# Shaping a minibinder against PBDC1

The target is protein PBDC1 from the spider genus Caerostris, and the sequence shown may be a single domain of it. Its site combines a helical face, short strands with exposed nonpolar side chains, and neighbouring loops.

Target sequence: MEIHYNLITSIPPQQLKLTPHDDRIYEAFVDQFPNFKLDKLETESLKSEESKQKWRKFCEEFLSIVDDATFGTLLRIDSSKEYSEENTILVLRLQFLAIEIARNRHGLNDGLLKNLDT

Starting minibinder, 70 residues: QKSRKEKKKMAFKAFLRKFKAIMKELGKKGKKSYRDYYREFNKLGPEIAKEYDLTKEEKRQLLLDVLMEL

Computed backbone of the complex, before any changes:
Amino acid sequence: MEIHYNLITSIPPQQLKLTPHDDRIYEAFVDQFPNFKLDKLETESLKSEESKQKWRKFCEEFLSIVDDATFGTLLRIDSSKEYSEENTILVLRLQFLAIEIARNRHGLNDGLLKNLDT
Amino acid sequence: QKSRKEKKKMAFKAFLRKFKAIMKELGKKGKKSYRDYYREFNKLGPEIAKEYDLTKEEKRQLLLDVLMEL
């Protein structure tokens, strides 16, 4: 989403809070997806039958907690690149939150800061 | 008179059918960006929920089911 991207290019991503529930979402995500490849998404991580079952279980846990959990939203495939037609996939907002919170905390969005002085 | 289970199943099939038709039409116009797809996905959810008289909870489950199918 453009609003999120503008934030991660302007503020250190590890300081960003995306929801009141970031810690719960992150803890559930790393517990249920311990080997998830965050830097560049693989199709199997979202589309295989095993992954779909895991994502369904994960998302169902948060449906009543996160109001917009099932809105469609756009997620960058490669975290080192900006939004583009080739670098975007439609996911549920809860999937977006889980992956982007983890990306922020793991430093994978750090290289997008536009205003960082070296 | 249709049960809640049948209404949810019909809503699921209707969403998939309509969304796939929308994606095909966008492709004909050269509009294959996920930005266009997410706009149409988010428009269609409320429309289907209203058409099939779904509760908020049923709509959320529908959208989860649909996206996992896509």
């Amino acid at each position: 989403m453009e609003i999120h991207y503008n934030l991660i290019t302007s503020i250190p991503p590890q300081q960003l809070k995306l929801t009141p529930h970031d810690d719960r979402i992150y803890e559930a995500f790393v517990d249920q997806f311990p080997n998830f490849k965050l830097d560049k998404l693989e199709t199997e991580s979202l589309k295989s039958e095993e992954s779909k079952q895991k994502w369904r279980k994960f998302c169902e846990e948060f449906l009543s907690i996160v109001d917009d959990a099932t809105f469609g939203t756009l997620l960058r495939i490669d975290s080192s690149k900006e939004y583009s037609e080739e670098n975007t996939i439609l996911v549920l907002r809860l999937q977006f939150l889980a992956i982007e919170i983890a990306r922020n905390r793991h430093g994978l969005n750090d290289g997008l800061l536009k205003n960082l002085d070296t | 008179q249709k049960s809640r289970k049948e209404k949810k199943k019909m809503a699921f099939k209707a969403f998939l059918r309509k969304f796939k038709a929308i994606m095909k039409e966008l492709g004909k116009k050269g509009k294959k960006s996920y930005r266009d797809y997410y706009r149409e996905f988010n428009k269609l959810g409320p429309e289907i929920a209203k058409e099939y008289d779904l509760t908020k909870e049923e709509k959320r489950q529908l959208l989860l089911d649909v996206l996992m199918e896509l």

The binder's helix 2 lies along the target's strands, with Y34, Y38, F41 and N42 covering target G72, L74 and T88 to L90. Helix 3 runs from R60 to M68 across the target's K52 to L63 face and also reaches target T70 and L90 to L92.

All structures and binding effects described here are computed, not measured. Each step makes one or more swaps in the current lead, the best design so far, and is judged against it.

## The contact faces of helices 2 and 3

Step 1. What does N42Y, in helix 2, do?

Prediction: The swap is expected to reduce affinity. Binder N42 rests on target G72 and hydrogen-bonds to its backbone, whereas the tyrosine variant cannot be placed reliably. Glycine lets a partner come close to the main chain, a spot that probably suits a compact amide better than a large ring. N42 stays.

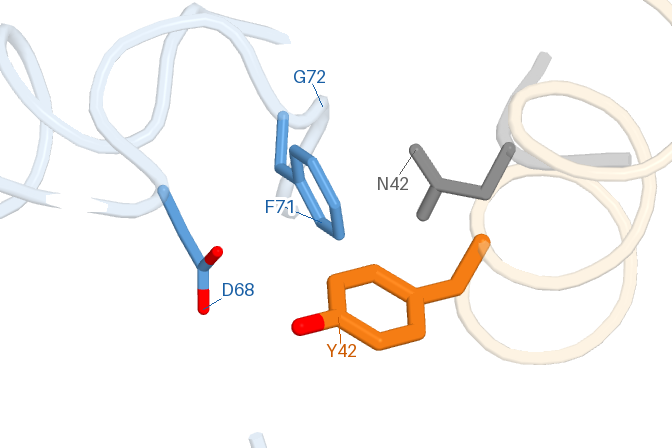
N42Y beside target D68, F71 and G72, with the old side chain gray, the new one orange and target residues blue. Throughout, dashed lines are the polar contacts of just the one model drawn; the text follows the consensus of the predictions, so the two can differ.

Step 2. How does helix 3 take L63E+L64F?

Prediction: This pair is expected to reduce affinity and is dropped. Binder L63 leans on target T70, while L64 nestles among target R56, C59, E60 and L92. The variant has no dependable binding geometry. A charge at a nonpolar contact or a rigid ring among close neighbours could be responsible.

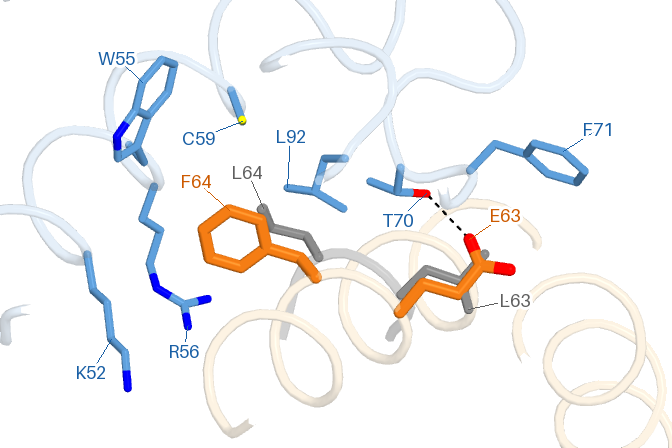
L63E+L64F near target W55, R56, C59, T70 and L92.

Step 3. What about Y38F+L64Y, a swap in each helix?

Prediction: Together they are expected to reduce affinity, so the lead stands. Binder Y38, which covers target G72 and L74, loses only its hydroxyl, while position 64 gains a ring. The new contacts are uncertain. Both aromatics tried at 64 fare poorly, suggesting limited room, though neither is tested alone.

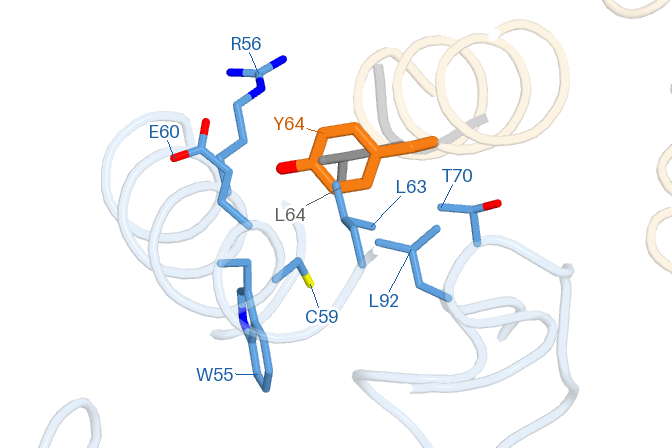
L64Y among target R56, C59, E60, L63 and L92.

Step 4. What follows from D65G in helix 3?

Prediction: Glycine here is expected to reduce affinity. Binder D65 forms a salt bridge with target R56, and without it no convincing complex emerges. Glycine removes the charge and also tends to loosen helices, so both effects may contribute. The aspartate is retained.

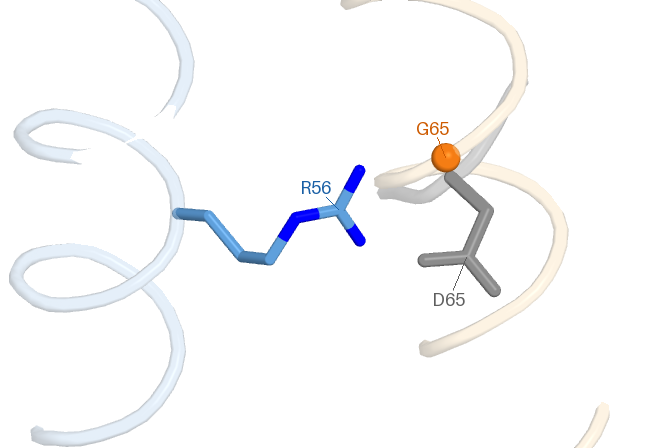
D65G opposite target R56.

Step 5. How do R35L+E69M, in helices 2 and 3, fare?

Prediction: They are expected to reduce affinity and are not kept. Binder R35 only grazes target L74, as binder E69 does target K52, and the variant's placement is unresolved. Such light contacts do not explain the loss.

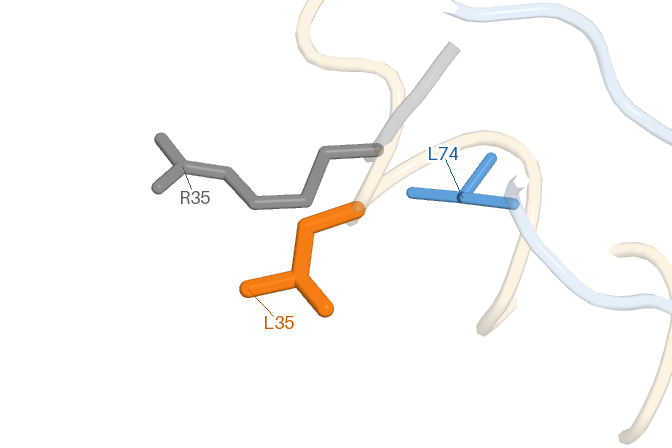
R35L next to target L74.

## The loop before helix 2 and the target's strands

Step 6. What happens with K32P, in the loop leading into helix 2?

Prediction: It is expected to enhance affinity greatly. Binder K32 has no lasting contact with the target, and P32 merely brushes target E85. The gains appear nearby: the backbone of binder Y34 now hydrogen-bonds to target E85, and binder Y38 reaches target L90. Proline restricts backbone motion, so it plausibly steadies the start of the helix against the strands. K32P joins the current lead.

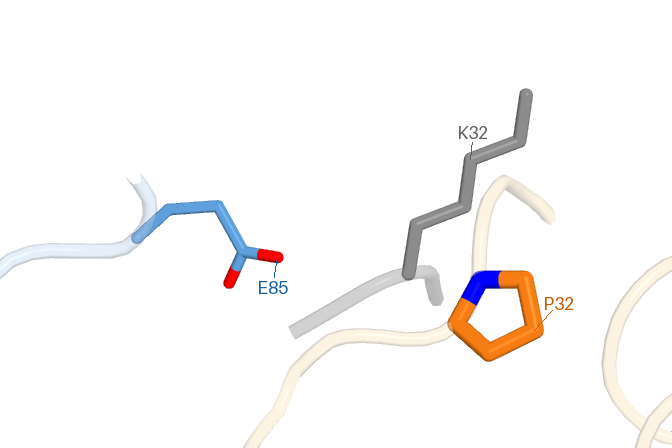
K32P beside target E85.

Step 7. Where does N42D+L67Y take the design?

Prediction: The combination is expected to reduce affinity. In helix 2, D42 keeps the contacts with target G72. In helix 3, Y67 still covers target L90, V91 and L92, touches Q95, and adds hydrogen bonds to Q95 and the L90 backbone. Binder R35 and F41 also gain packing, on target L74 and L92 respectively.

However, binder Y34 loses its backbone bond to target E85, and binder L64 leaves target L92. Those losses, or the cost of burying polar groups, may outweigh the additions. Neither swap is kept.

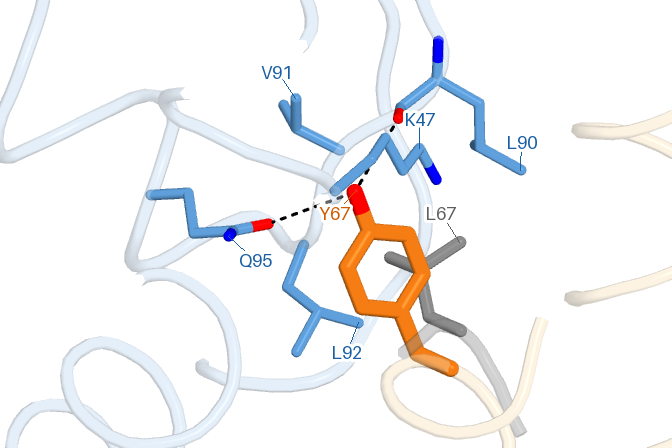
L67Y with target K47, L90, V91, L92 and Q95.

## Helix 3 and the binder's tail

Step 8. What is the effect of L70A, at the binder's C-terminus?

Prediction: This swap is expected to reduce affinity sharply. Binder L70 makes only glancing contact with target K47, yet the alanine variant finds no reliable position. The contacts do not account for so large an effect. Leucine stays.

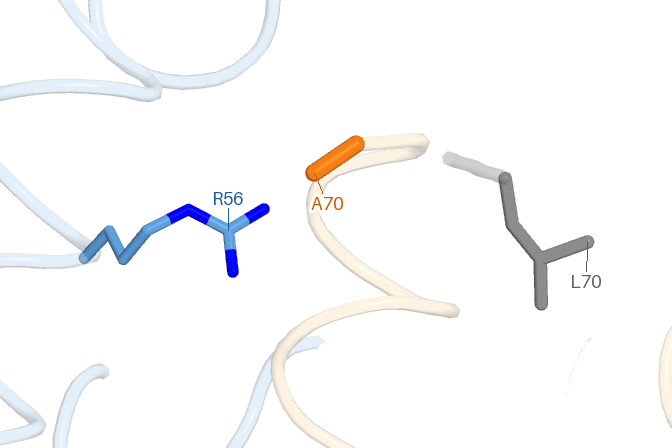
L70A, laid onto the earlier design's pose, with target R56.

Step 9. What does M68D do near the end of helix 3?

Prediction: Aspartate is expected to reduce affinity greatly and is rejected. Binder M68 lies against target K52 and W55, and its backbone hydrogen-bonds to K52. The variant's contacts cannot be established. A short carboxylate is probably a poor substitute for methionine against a tryptophan ring and the hydrocarbon stem of a lysine.

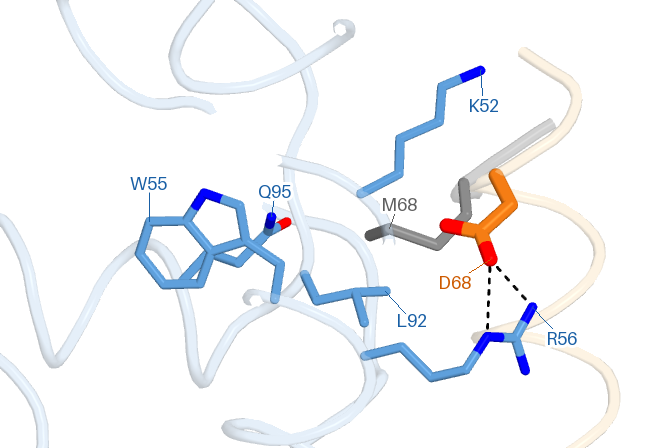
M68D near target K52, W55, R56 and L92.

Step 10. And M68E, with a side chain one carbon longer than aspartate?

Prediction: It too is expected to reduce affinity by a wide margin. No trustworthy arrangement replaces methionine's packing on target K52 and W55. Extra reach does not rescue an acid despite the positive charges nearby, which suggests that nonpolar fit matters more here. M68 remains.

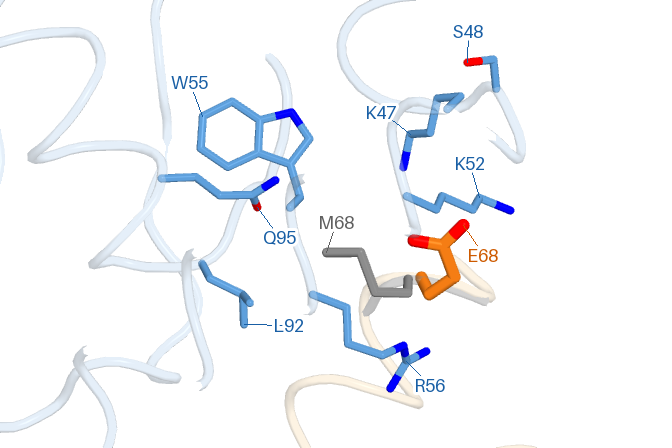
M68E, laid onto the earlier design's pose, near target K52, W55, R56 and L92.

Step 11. How does S33K+M68Y, pairing a loop swap with a ring at 68, compare?

Prediction: The pair is expected to reduce affinity steeply, leaving the lead unchanged. Binder S33 lightly touches target E85, but any pairing with lysine is unknown because the complex is poorly defined. Tyrosine may be too bulky and rigid to follow methionine against target K52 and W55, although S33K could share the blame.

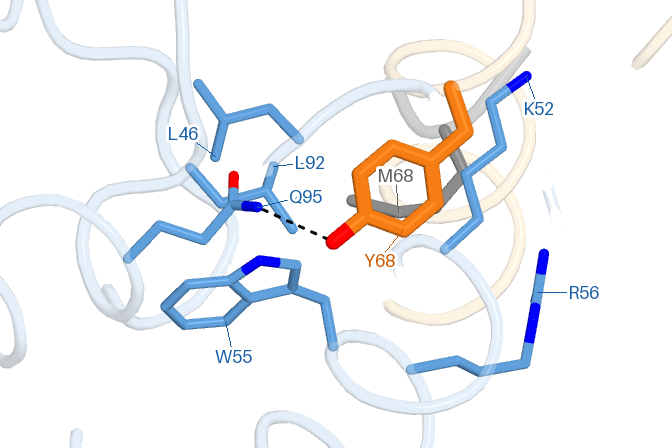
M68Y among target L46, K52, W55, R56 and L92.

Step 12. What comes of L63V+D65S in helix 3?

Prediction: These swaps are expected to reduce affinity strongly and are discarded. Valine shortens the side chain that meets target T70, and serine cannot form the salt bridge to target R56. Where the variant sits is unclear. As with D65G, losing the acid accompanies a worse result, but both new residues also favor helices less than leucine does.

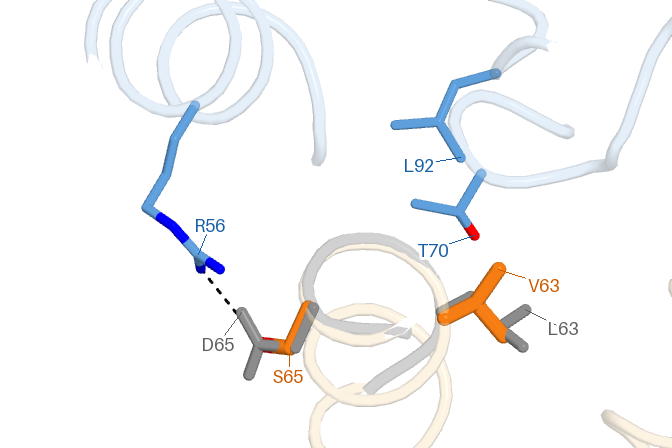
L63V+D65S with target R56, T70 and L92.

## The target's strands and its loop around T70

Step 13. What does Y34E+L63M, with a swap in each helix, bring?

Prediction: It is expected to enhance affinity greatly. Like the tyrosine, binder E34 lies on target T88 and I89 and makes a backbone hydrogen bond to E85. It gives up packing on E85 but adds a hydrogen bond to the target L90 backbone, where an exposed NH would suit a carboxylate.

Binder M63, longer and more flexible than leucine, reaches target F71 as well as T70. Binder P46 also meets F71, L64 meets T70, and R60 gains a backbone hydrogen bond to T70, while binder F41 leaves target L90. Either swap could drive the gain, and both enter the current lead.

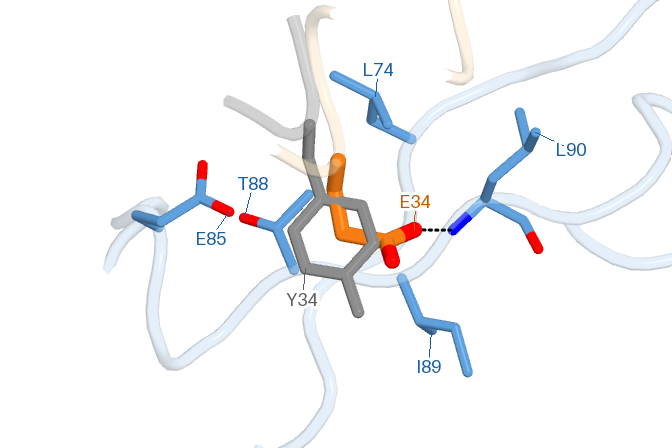
Y34E beside target L74, E85, T88, I89 and L90.

Step 14. How does Y38K+R60K, placing a lysine in each helix, turn out?

Prediction: This pair is expected to enhance affinity. Binder K38 loses tyrosine's contact with target T73 but still covers G72, L74 and L90, presumably with its hydrocarbon stem. Binder K60 preserves arginine's contacts with target L63 and T70, adding a hydrogen bond to the target V66 backbone and packing against D67. Its compact charged tip may fit this loop's carbonyls better, though neither swap is isolated. Both are carried forward.

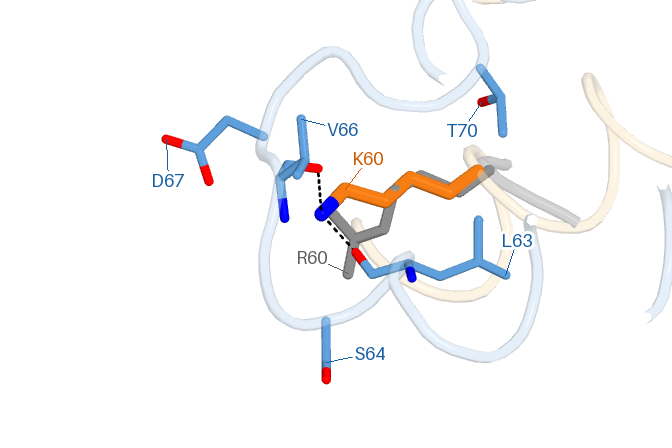
R60K with target L63, S64, V66, D67 and T70.

Step 15. What about S33T+F41Y, in the loop and helix 2?

Prediction: Affinity is expected to stay about the same. Binder T33 sits more fully on target E85 than serine does. Binder Y41 keeps target G72, adds F71 and hydrogen-bonds to the T70 backbone. Meanwhile binder N42 loses its packing on G72, and binder K60 its bond to target V66. Gains and losses seem to cancel, and the current lead stands.

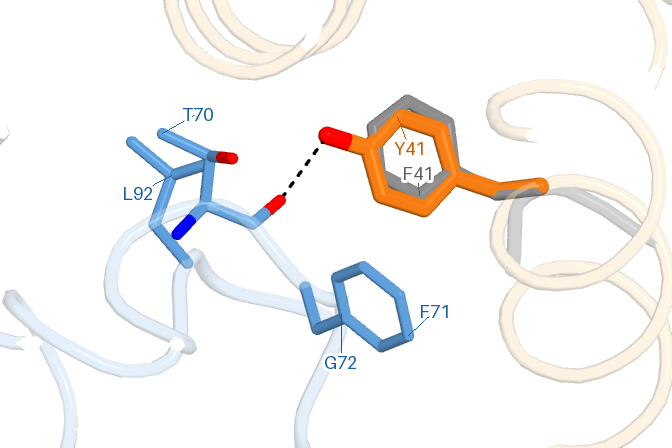
F41Y near target T70, F71, G72 and L92.

Step 16. What does E34D+K60T, shortening a side chain in each helix, do?

Prediction: The shorter pair is expected to reduce affinity and is not adopted. Binder D34 touches target L74 and T88 and hydrogen-bonds to T88, but loses I89 and the L90 backbone. Binder T60 contacts target L63 and T70, yet loses D67 and the bonds to the L63 and V66 backbones.

The salt bridge from binder K56 to target D67 also goes, as does binder L64's contact with target C59. Relief of the like-charge approach between binder D65 and target E60 does not compensate. Reach probably matters at one or both swapped positions.

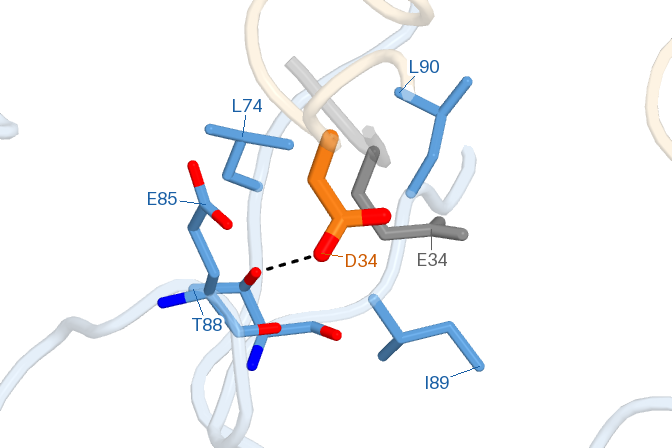
E34D beside target L74, E85, T88, I89 and L90.

## The whole interface

The best design carries K32P+Y34E+Y38K+R60K+L63M and is predicted to bind far better than the start, with a confidently modelled interface.

Final sequence: QKSRKEKKKMAFKAFLRKFKAIMKELGKKGKPSERDYKREFNKLGPEIAKEYDLTKEEKKQLMLDVLMEL

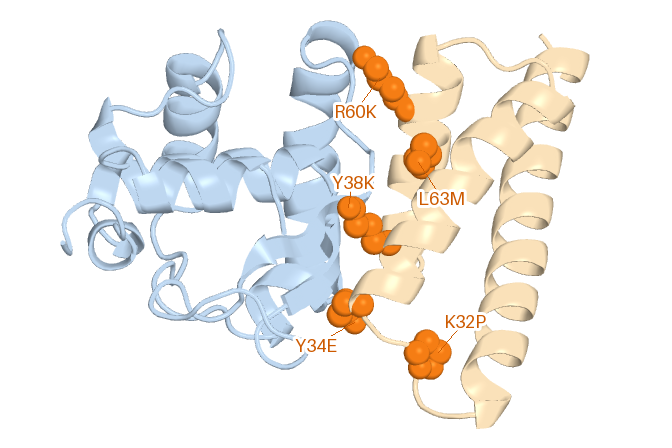
The final complex, with the target pale blue, the binder pale orange and side chains that differ from the start as orange spheres.

What does this target want from a binder? Along its strands, the predictions favor proline at binder position 32 and side chains that hydrogen-bond to target backbone: glutamate at 34 for L90 and a compact asparagine at 42 for G72. Lysine can supply the packing at 38. At the target's V66 to F71 loop, they favor long, flexible residues, binder K60 and M63, although the swaps at 34, 38, 60 and 63 are all judged in pairs.

Further along helix 3, the predictions favor nonpolar L64, L67 and M68, an acid at 65 facing target R56, and keeping the terminal leucine. They disfavor acids at 68, tyrosine at 42 and glycine at 65. Less certainly, they also argue against rings at 64, 67 and 68, and shorter side chains at 34, 60 and 63.